# Shaping a nanobody against a bacterial globin

The surface this nanobody covers on its target, a bacterial globin, is formed mainly by two helices and the tail of the chain. Acidic side chains lie there beside exposed hydrophobic ones.

Target sequence: MDAEVVRIYEESLERCSSNPRFLERFYEIFLACSPKIAEKFKNTDFARQREALNGSLHAMVLAVRDEGGLLEKHLAELAEKHSSRGFGVGSELYDYWLDSLLAAVKETDPQYDKRVHDAWERVMLIGIEYMLSRYA

Starting nanobody: QVQLVESGGGLVQPGGSLRLSCAASGFSFEDLLMSWVRQAPGEGFEWVSSINRKGVTFDGDSAKGRFTTSRDDAKNTLYLQMSNLQPEDTGVYYCATGFSFRKISRYRSWGQGTQVTVSS

The two are predicted to dock like this:
Amino acid sequence: MDAEVVRIYEESLERCSSNPRFLERFYEIFLACSPKIAEKFKNTDFARQREALNGSLHAMVLAVRDEGGLLEKHLAELAEKHSSRGFGVGSELYDYWLDSLLAAVKETDPQYDKRVHDAWERVMLIGIEYMLSRYA
Amino acid sequence: QVQLVESGGGLVQPGGSLRLSCAASGFSFEDLLMSWVRQAPGEGFEWVSSINRKGVTFDGDSAKGRFTTSRDDAKNTLYLQMSNLQPEDTGVYYCATGFSFRKISRYRSWGQGTQVTVSS
């Protein structure tokens, strides 16, 4: 992946992750997308989910740099977590998920612009497409 | 750079069958999913189906029960077998890398498309 894209994503992630509202807003937006999504997550410990998601977002920096062969290992771990929670409402949830995350970045990152938007989208699509590619 | 060339479109009668092909080259690890997408005259794009590198398929509502997506890795070719075609299946069928149910801009590479016309 282009090093400039990774740098923009990483710097934006640092700005967003320092704000505790970042992932709270993500889940608020995501759960509001559809009653099916809200029902799927009704018994979720969201504090634990936000912490796990925050870790995954940071680990994507290493994964997209493909440093030390960690790309496949981290993507496999991320896919395992999200697959085990069930994608029972279908693969179209990833579009809602990504849109909701980008909306939260827009609300949170004071330096948000098209380059920030595109960097987040590009990095997240790699992870999403890897998760979908793991279904066998 | 990924290059995609669709073929196999044509004119068929309602209830007929067609097999579309997509010859692909220039893959990278970022091109994990391949998709069929269609556009009916005067309408937006509709996701038809996707297939991963292991041959697992994900079908849109329009494809379920009638269309089968497959790939032949030796020929680097993606297929869409369509059956029981109806007039509403008329449109241009594209092969694309990536996946999106809602946003066409999330597909990275596109073929030029192949026309499918279902009419008497």

The binder's CDR3 loop reaches the acidic target residues D95, D99, E121 and E129, while CDR1 and CDR2 lie mostly around target L132, S133 and Y135. Numbering is sequential along each chain and follows no antibody scheme. All structures and outcomes here are computed; none comes from an experiment. Each trial makes changes to the binder and is compared with the baseline, the best design so far.

## Trial 1: V56S, G98L, R102K

These changes are predicted to be strongly deleterious. In the baseline, binder V56 and G98 only graze the target, while R102 lies against target D95 and Y96 and forms a salt bridge with D99. The variant cannot be placed reliably. Lysine keeps the charge, and leucine may crowd the space around glycine, but no single cause can be identified.

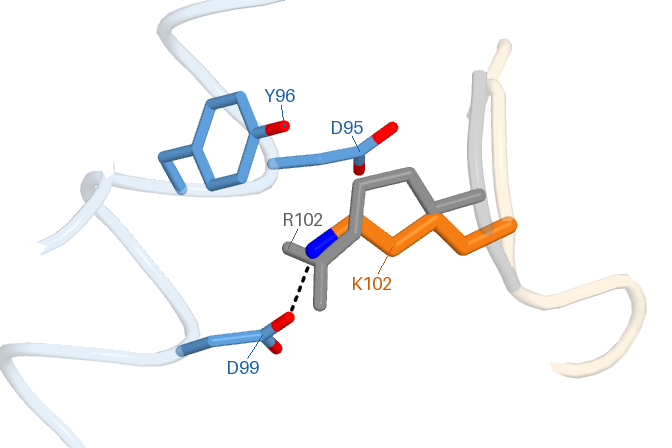
R102K beside target D95, Y96 and D99, with the old side chain gray, the new one orange and target residues blue. Dashes in these pictures mark polar contacts in a single prediction; the discussion ignores those that don't recur across predictions.

## Trial 2: L32R, N52G

The pair is predicted to be highly deleterious. Binder L32 rests against target E129, Y130 and S133, and N52 hydrogen-bonds to the backbone of target S133 and Y135. Glycine has no side chain to make those bonds, and arginine replaces a hydrophobic contact with a charge. Either could explain why no dependable binding mode emerges.

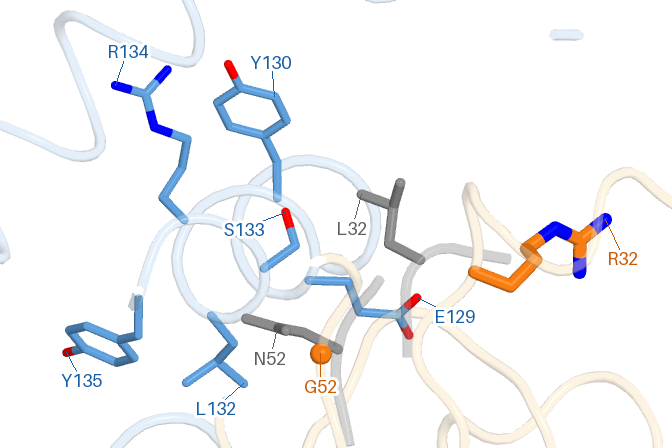
L32R and N52G laid onto the baseline pose, near target E129, Y130, S133 and Y135.

## Trial 3: F29L, R102S

This combination is predicted to be neutral, so the baseline stays. Binder position 29 loses its contact with target L71. S102 gives up the salt bridge to target D99, but keeps the backbone hydrogen bond to D95 and adds another to the same residue. Neither the L71 contact nor this salt bridge appears essential.

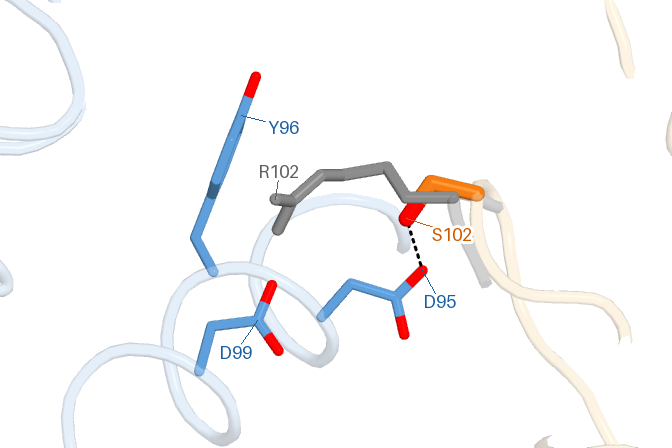
R102S with target D95, Y96 and D99.

## Trial 4: F29R, L32P, V56P

A deleterious effect is predicted. The original residues touch target L71, the E129 to S133 stretch and, faintly, Y135, whereas the variant has no trustworthy placement. Proline restricts the backbone and removes its hydrogen-bond donor, so the new prolines may distort CDR1 and CDR2.

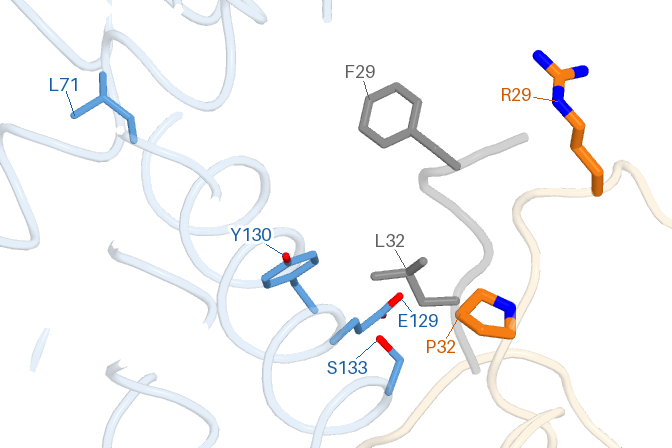
L32P and F29R with target L71, E129, Y130 and S133.

## Trial 5: L33Y, K54L

Together these are predicted to be severely deleterious. Binder L33 sits against target E129 and L132, while K54 merely brushes the end of the target chain. A tyrosine ring may be too large for position 33, although the variant's placement is too uncertain to show a clash or exclude K54L.

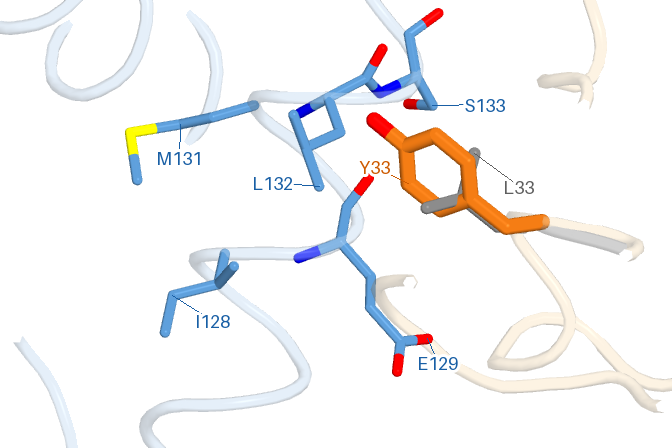
L33Y laid onto the baseline pose, near target I128, E129, L132 and S133.

## Trial 6: F58W, F101L, I104R

These changes are predicted to be beneficial, and all enter the baseline. In CDR2, W58 keeps the phenylalanine's contacts with target L132 and Y135 and extends to S91. L101 preserves the contact with target E92 and the backbone hydrogen bond to D95. R104, like the isoleucine before it, makes no lasting contact.

Elsewhere, binder K54 engages target R134, while CDR1 loses its contacts with target L71, I126 and Y130. The broader tryptophan ring is a plausible source of the gain, but its effect is not isolated.

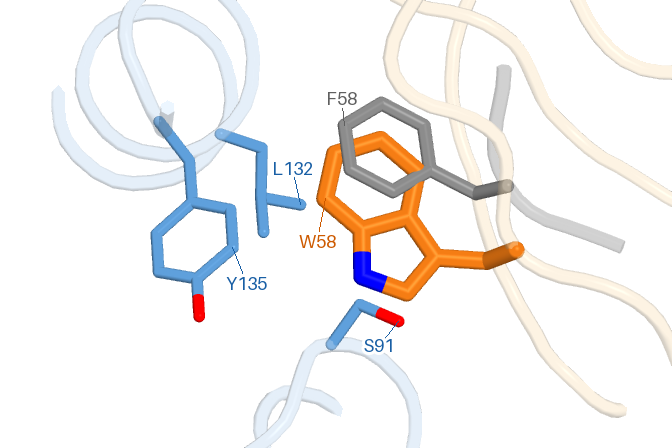
F58W with target S91, L132 and Y135.

## Trial 7: F99Q, S100R

The prediction for this pair is strongly deleterious. Binder F99 now lies against target S91 and E92, and S100 hydrogen-bonds to D95. The variant finds no convincing position. Arginine might seem suited to an acidic neighbor, but its bulk, or the loss of the aromatic ring next door, may outweigh that attraction.

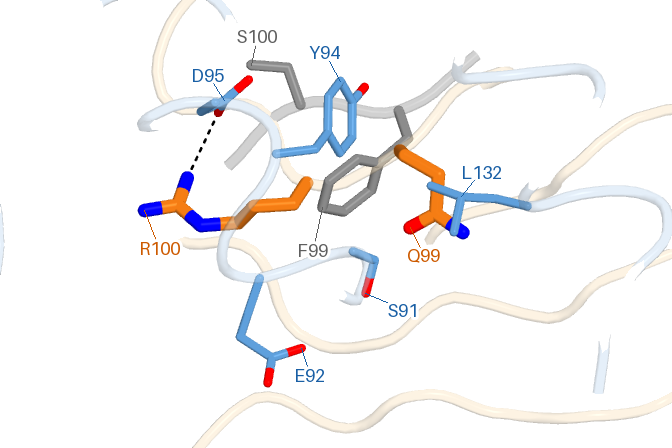
F99Q and S100R with target S91, E92, D95 and L132.

## Trial 8: N52Y, R53L

Making both changes is predicted to be very deleterious, and leaves the binding mode unresolved. Binder R53 touches target S133 and sits near the like-charged R134, so leucine should remove some repulsion. Tyrosine, however, is unlikely to reproduce the short hydrogen bonds from N52 to the backbone of target L132 and Y135. As in trial 2, losing this asparagine is a reasonable suspect.

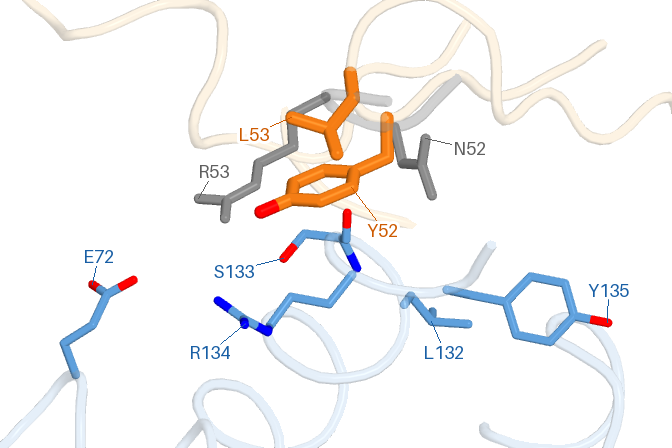
N52Y and R53L laid onto the baseline pose, near target L132, S133, R134 and Y135.

## Trial 9: W58V, S100Y, K103R

This set is predicted to be markedly deleterious, with no reliable complex to inspect. Valine offers far less surface than binder W58 presents to target S91, L132 and Y135. Tyrosine puts a large ring where S100 bonds to target D95. K103R, which keeps the charge that pairs with target D99, is chemically the mildest change.

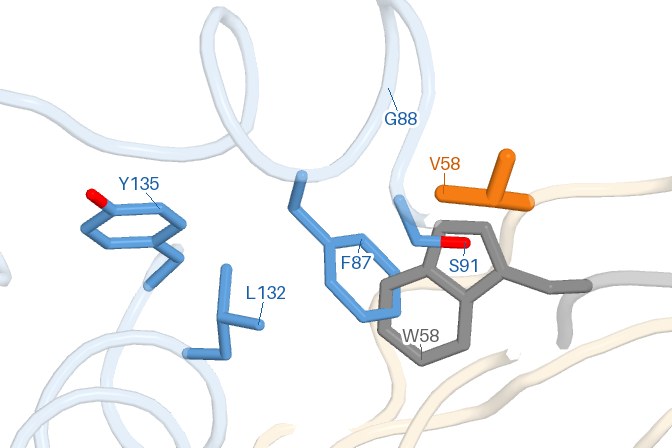
W58V with target S91, L132 and Y135.

## Trial 10: V56Y, G98F, L101I

A strongly deleterious result is predicted. Binder V56 contacts target Y135, G98 skims E129, and L101 meets E92 and D95. The variant's contacts cannot be established. Aromatic rings at the two small positions may overcrowd the interface, and isoleucine's branching near the backbone could also disturb CDR3.

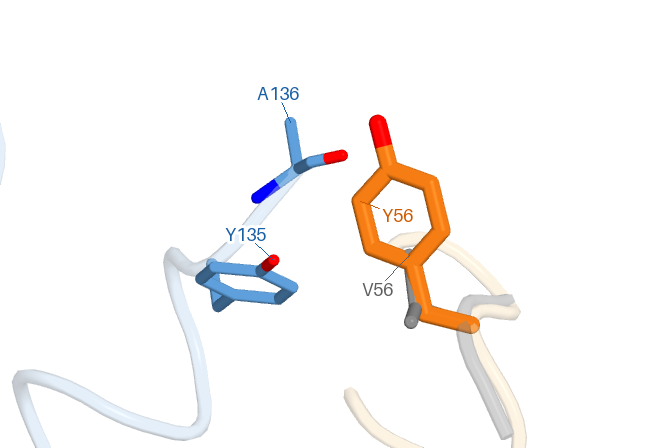
V56Y laid onto the baseline pose, near target Y135 and A136.

## Trial 11: L33M, R106V

The pair is predicted to be beneficial and is carried forward. Flexible M33 keeps the leucine's contact with target L132 and adds S133. V106 touches only target L125, giving up the arginine's salt bridges to D95, D99 and E121.

The binder also shifts. In the new baseline, R104 from trial 6 makes those same salt bridges, F99 moves onto target I128, E129 and L132, and binder K54 lets go of R134. The gain may come from covering more hydrophobic surface while the acidic cluster keeps a partner, though neither change is tested alone.

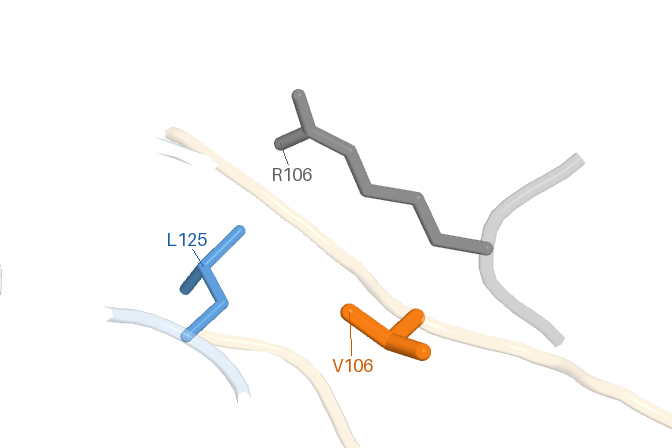
R106V with target L125, the old binder laid onto the new pose.

## Trial 12: G98N, R102F

These changes are predicted to be highly deleterious. Binder G98 hardly reaches target E129, and R102 now contributes only a backbone hydrogen bond to D95. Such sparse contacts do not explain why the variant lacks a credible placement. Every variant replacing G98 fares badly, hinting that the loop needs glycine's small size or flexibility, but each also carries other changes.

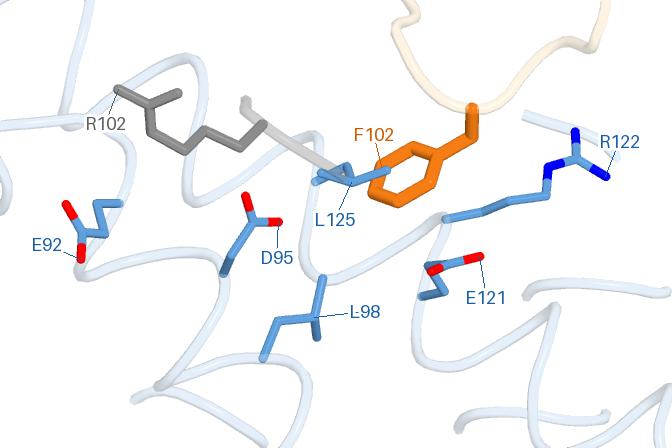
R102F laid onto the baseline pose, near target E92, D95, L98 and E121.

## Trial 13: F99L, S100V, R102K

This combination is predicted to be severely deleterious. Binder L99 keeps target I128 and E129 and gains L125, but loses L132, while V106 slips off L125. V100 just grazes target S91, where serine had no stable contact, and K102 retains the backbone bond to D95. Poorer coverage of the hydrophobic patch may contribute.

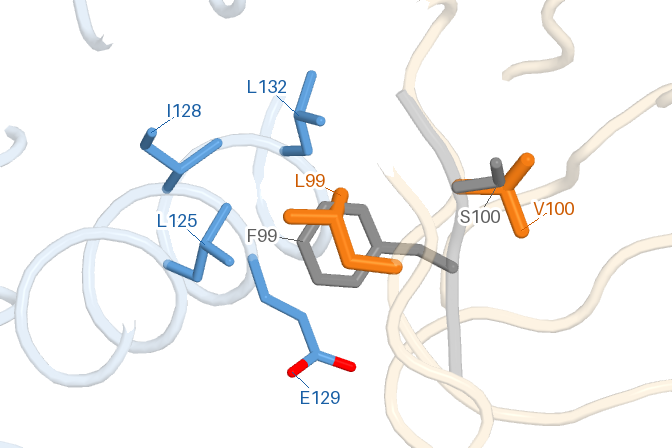
F99L and S100V with target L125, I128, E129 and L132.

## Trial 14: R53T, F99L, R104K

The predicted effect is strongly deleterious. Binder T53 avoids the repulsion from target R134 and hydrogen-bonds to the backbone of S133, but L99 again loses L132. K104 still touches target E121 and L125, yet makes none of the arginine's salt bridges to D95, D99 and E121. Arginine's broad guanidinium group can span several carboxylates, so positive charge alone is probably insufficient here.

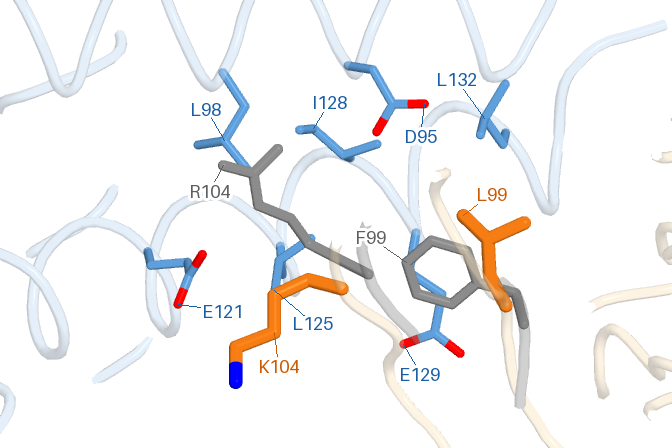
R104K and F99L with target D95, E121, L125, I128 and L132.

## Trial 15: F99W, R108K

The two changes are predicted to be neutral and are not kept. Binder W99 retains the phenylalanine's contacts, reaches target L125 and hydrogen-bonds to E129. K108 loses the arginine's salt bridge to that same glutamate. A gain and a loss may cancel, or both may be small.

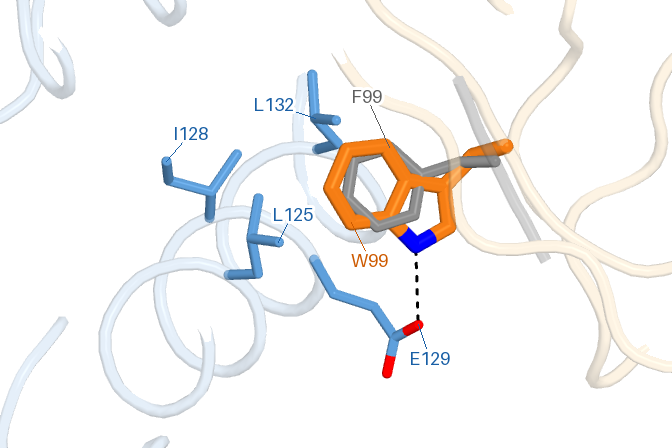
F99W with target L125, I128, E129 and L132.

## Trial 16: L101D, R104H

This pair is predicted to be very deleterious, yielding no well-defined complex. Binder L101 lies against target S91, Y94 and D95, so aspartate brings a negative charge to an already acidic site. Histidine is shorter than R104 and mostly uncharged, making it a poor partner for target D95, D99 and E121.

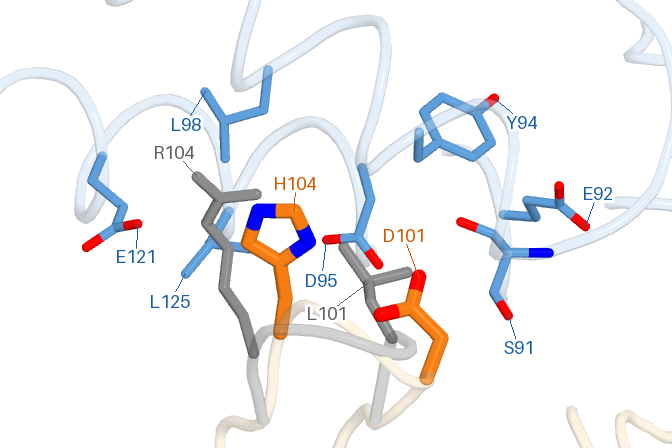
R104H and L101D laid onto the baseline pose, near target Y94, D95, E121 and L125.

## Trial 17: M33I, W58F, F99L

These changes are predicted to be deleterious. Binder I33 and L99 touch the same target residues as their predecessors, and F58 keeps L132 and Y135 while trading G90 for S91. The contacts alone do not explain the decline. Smaller side chains at 58 and 99 may simply fill the space less well.

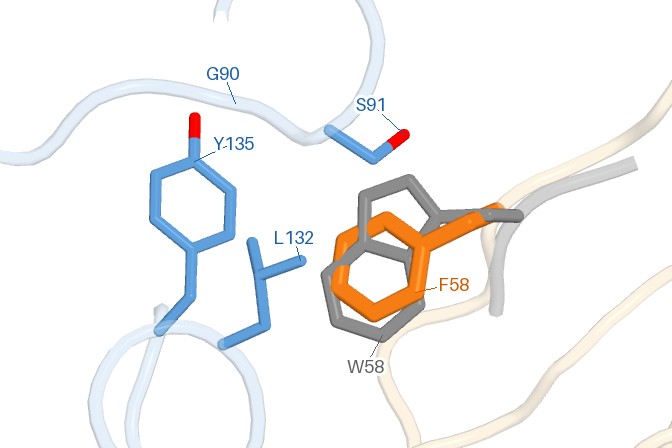
W58F with target G90, S91, L132 and Y135.

## Trial 18: R53Q, L101Y

Together these are predicted to be strongly deleterious. Binder Q53 keeps target S133 without the repulsion from R134, and Y101 adds I128 and L132 to the leucine's contacts. However, binder R102 loses its backbone hydrogen bond to target D95 and instead touches E92. The larger ring may displace the loop, so extra contacts need not mean a better fit.

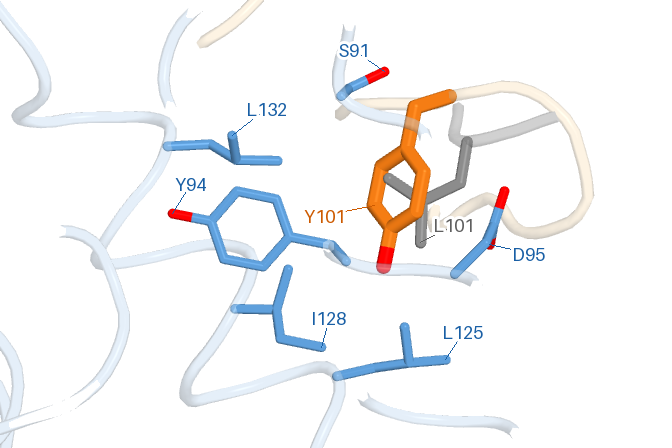
L101Y with target S91, Y94, D95, I128 and L132.

## What the predictions favor

The best design is the baseline from trial 11, carrying L33M, F58W, F101L, I104R and R106V. It is predicted to be strongly beneficial relative to the start, with moderate confidence in its modelled interface.

Final nanobody: QVQLVESGGGLVQPGGSLRLSCAASGFSFEDLMMSWVRQAPGEGFEWVSSINRKGVTWDGDSAKGRFTTSRDDAKNTLYLQMSNLQPEDTGVYYCATGFSLRKRSVYRSWGQGTQVTVSS

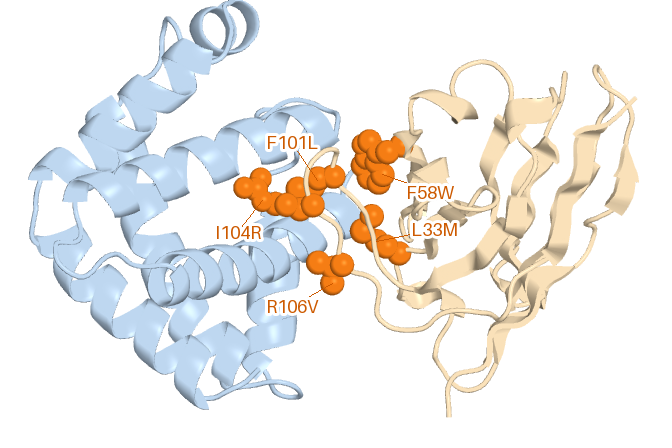
The whole final complex, with the target pale blue, the binder pale orange and side chains that differ from the start as orange spheres.

Because changes always come in groups, the preferences at single positions are inferences. Over target L125, I128, L132 and Y135, the predictions favor hydrophobic cover: large aromatics at binder 58 and 99, methionine at 33, and valine at 56 and 106. Leucine at binder 101 suits target Y94 and its neighbors.

For the acidic cluster of target D95, D99 and E121, they favor a well-placed arginine, here binder R104, supported by K103 and by backbone hydrogen bonds from 102 and 103 to D95. Binder R108 pairs with target E129, and N52 holds the backbone near the target's tail.

The predictions argue against replacing binder N52, G98 or R104, shrinking the rings at 58 and 99, putting bulky rings at 33, 56 or 100, and placing aspartate or tyrosine at 101, beside target D95.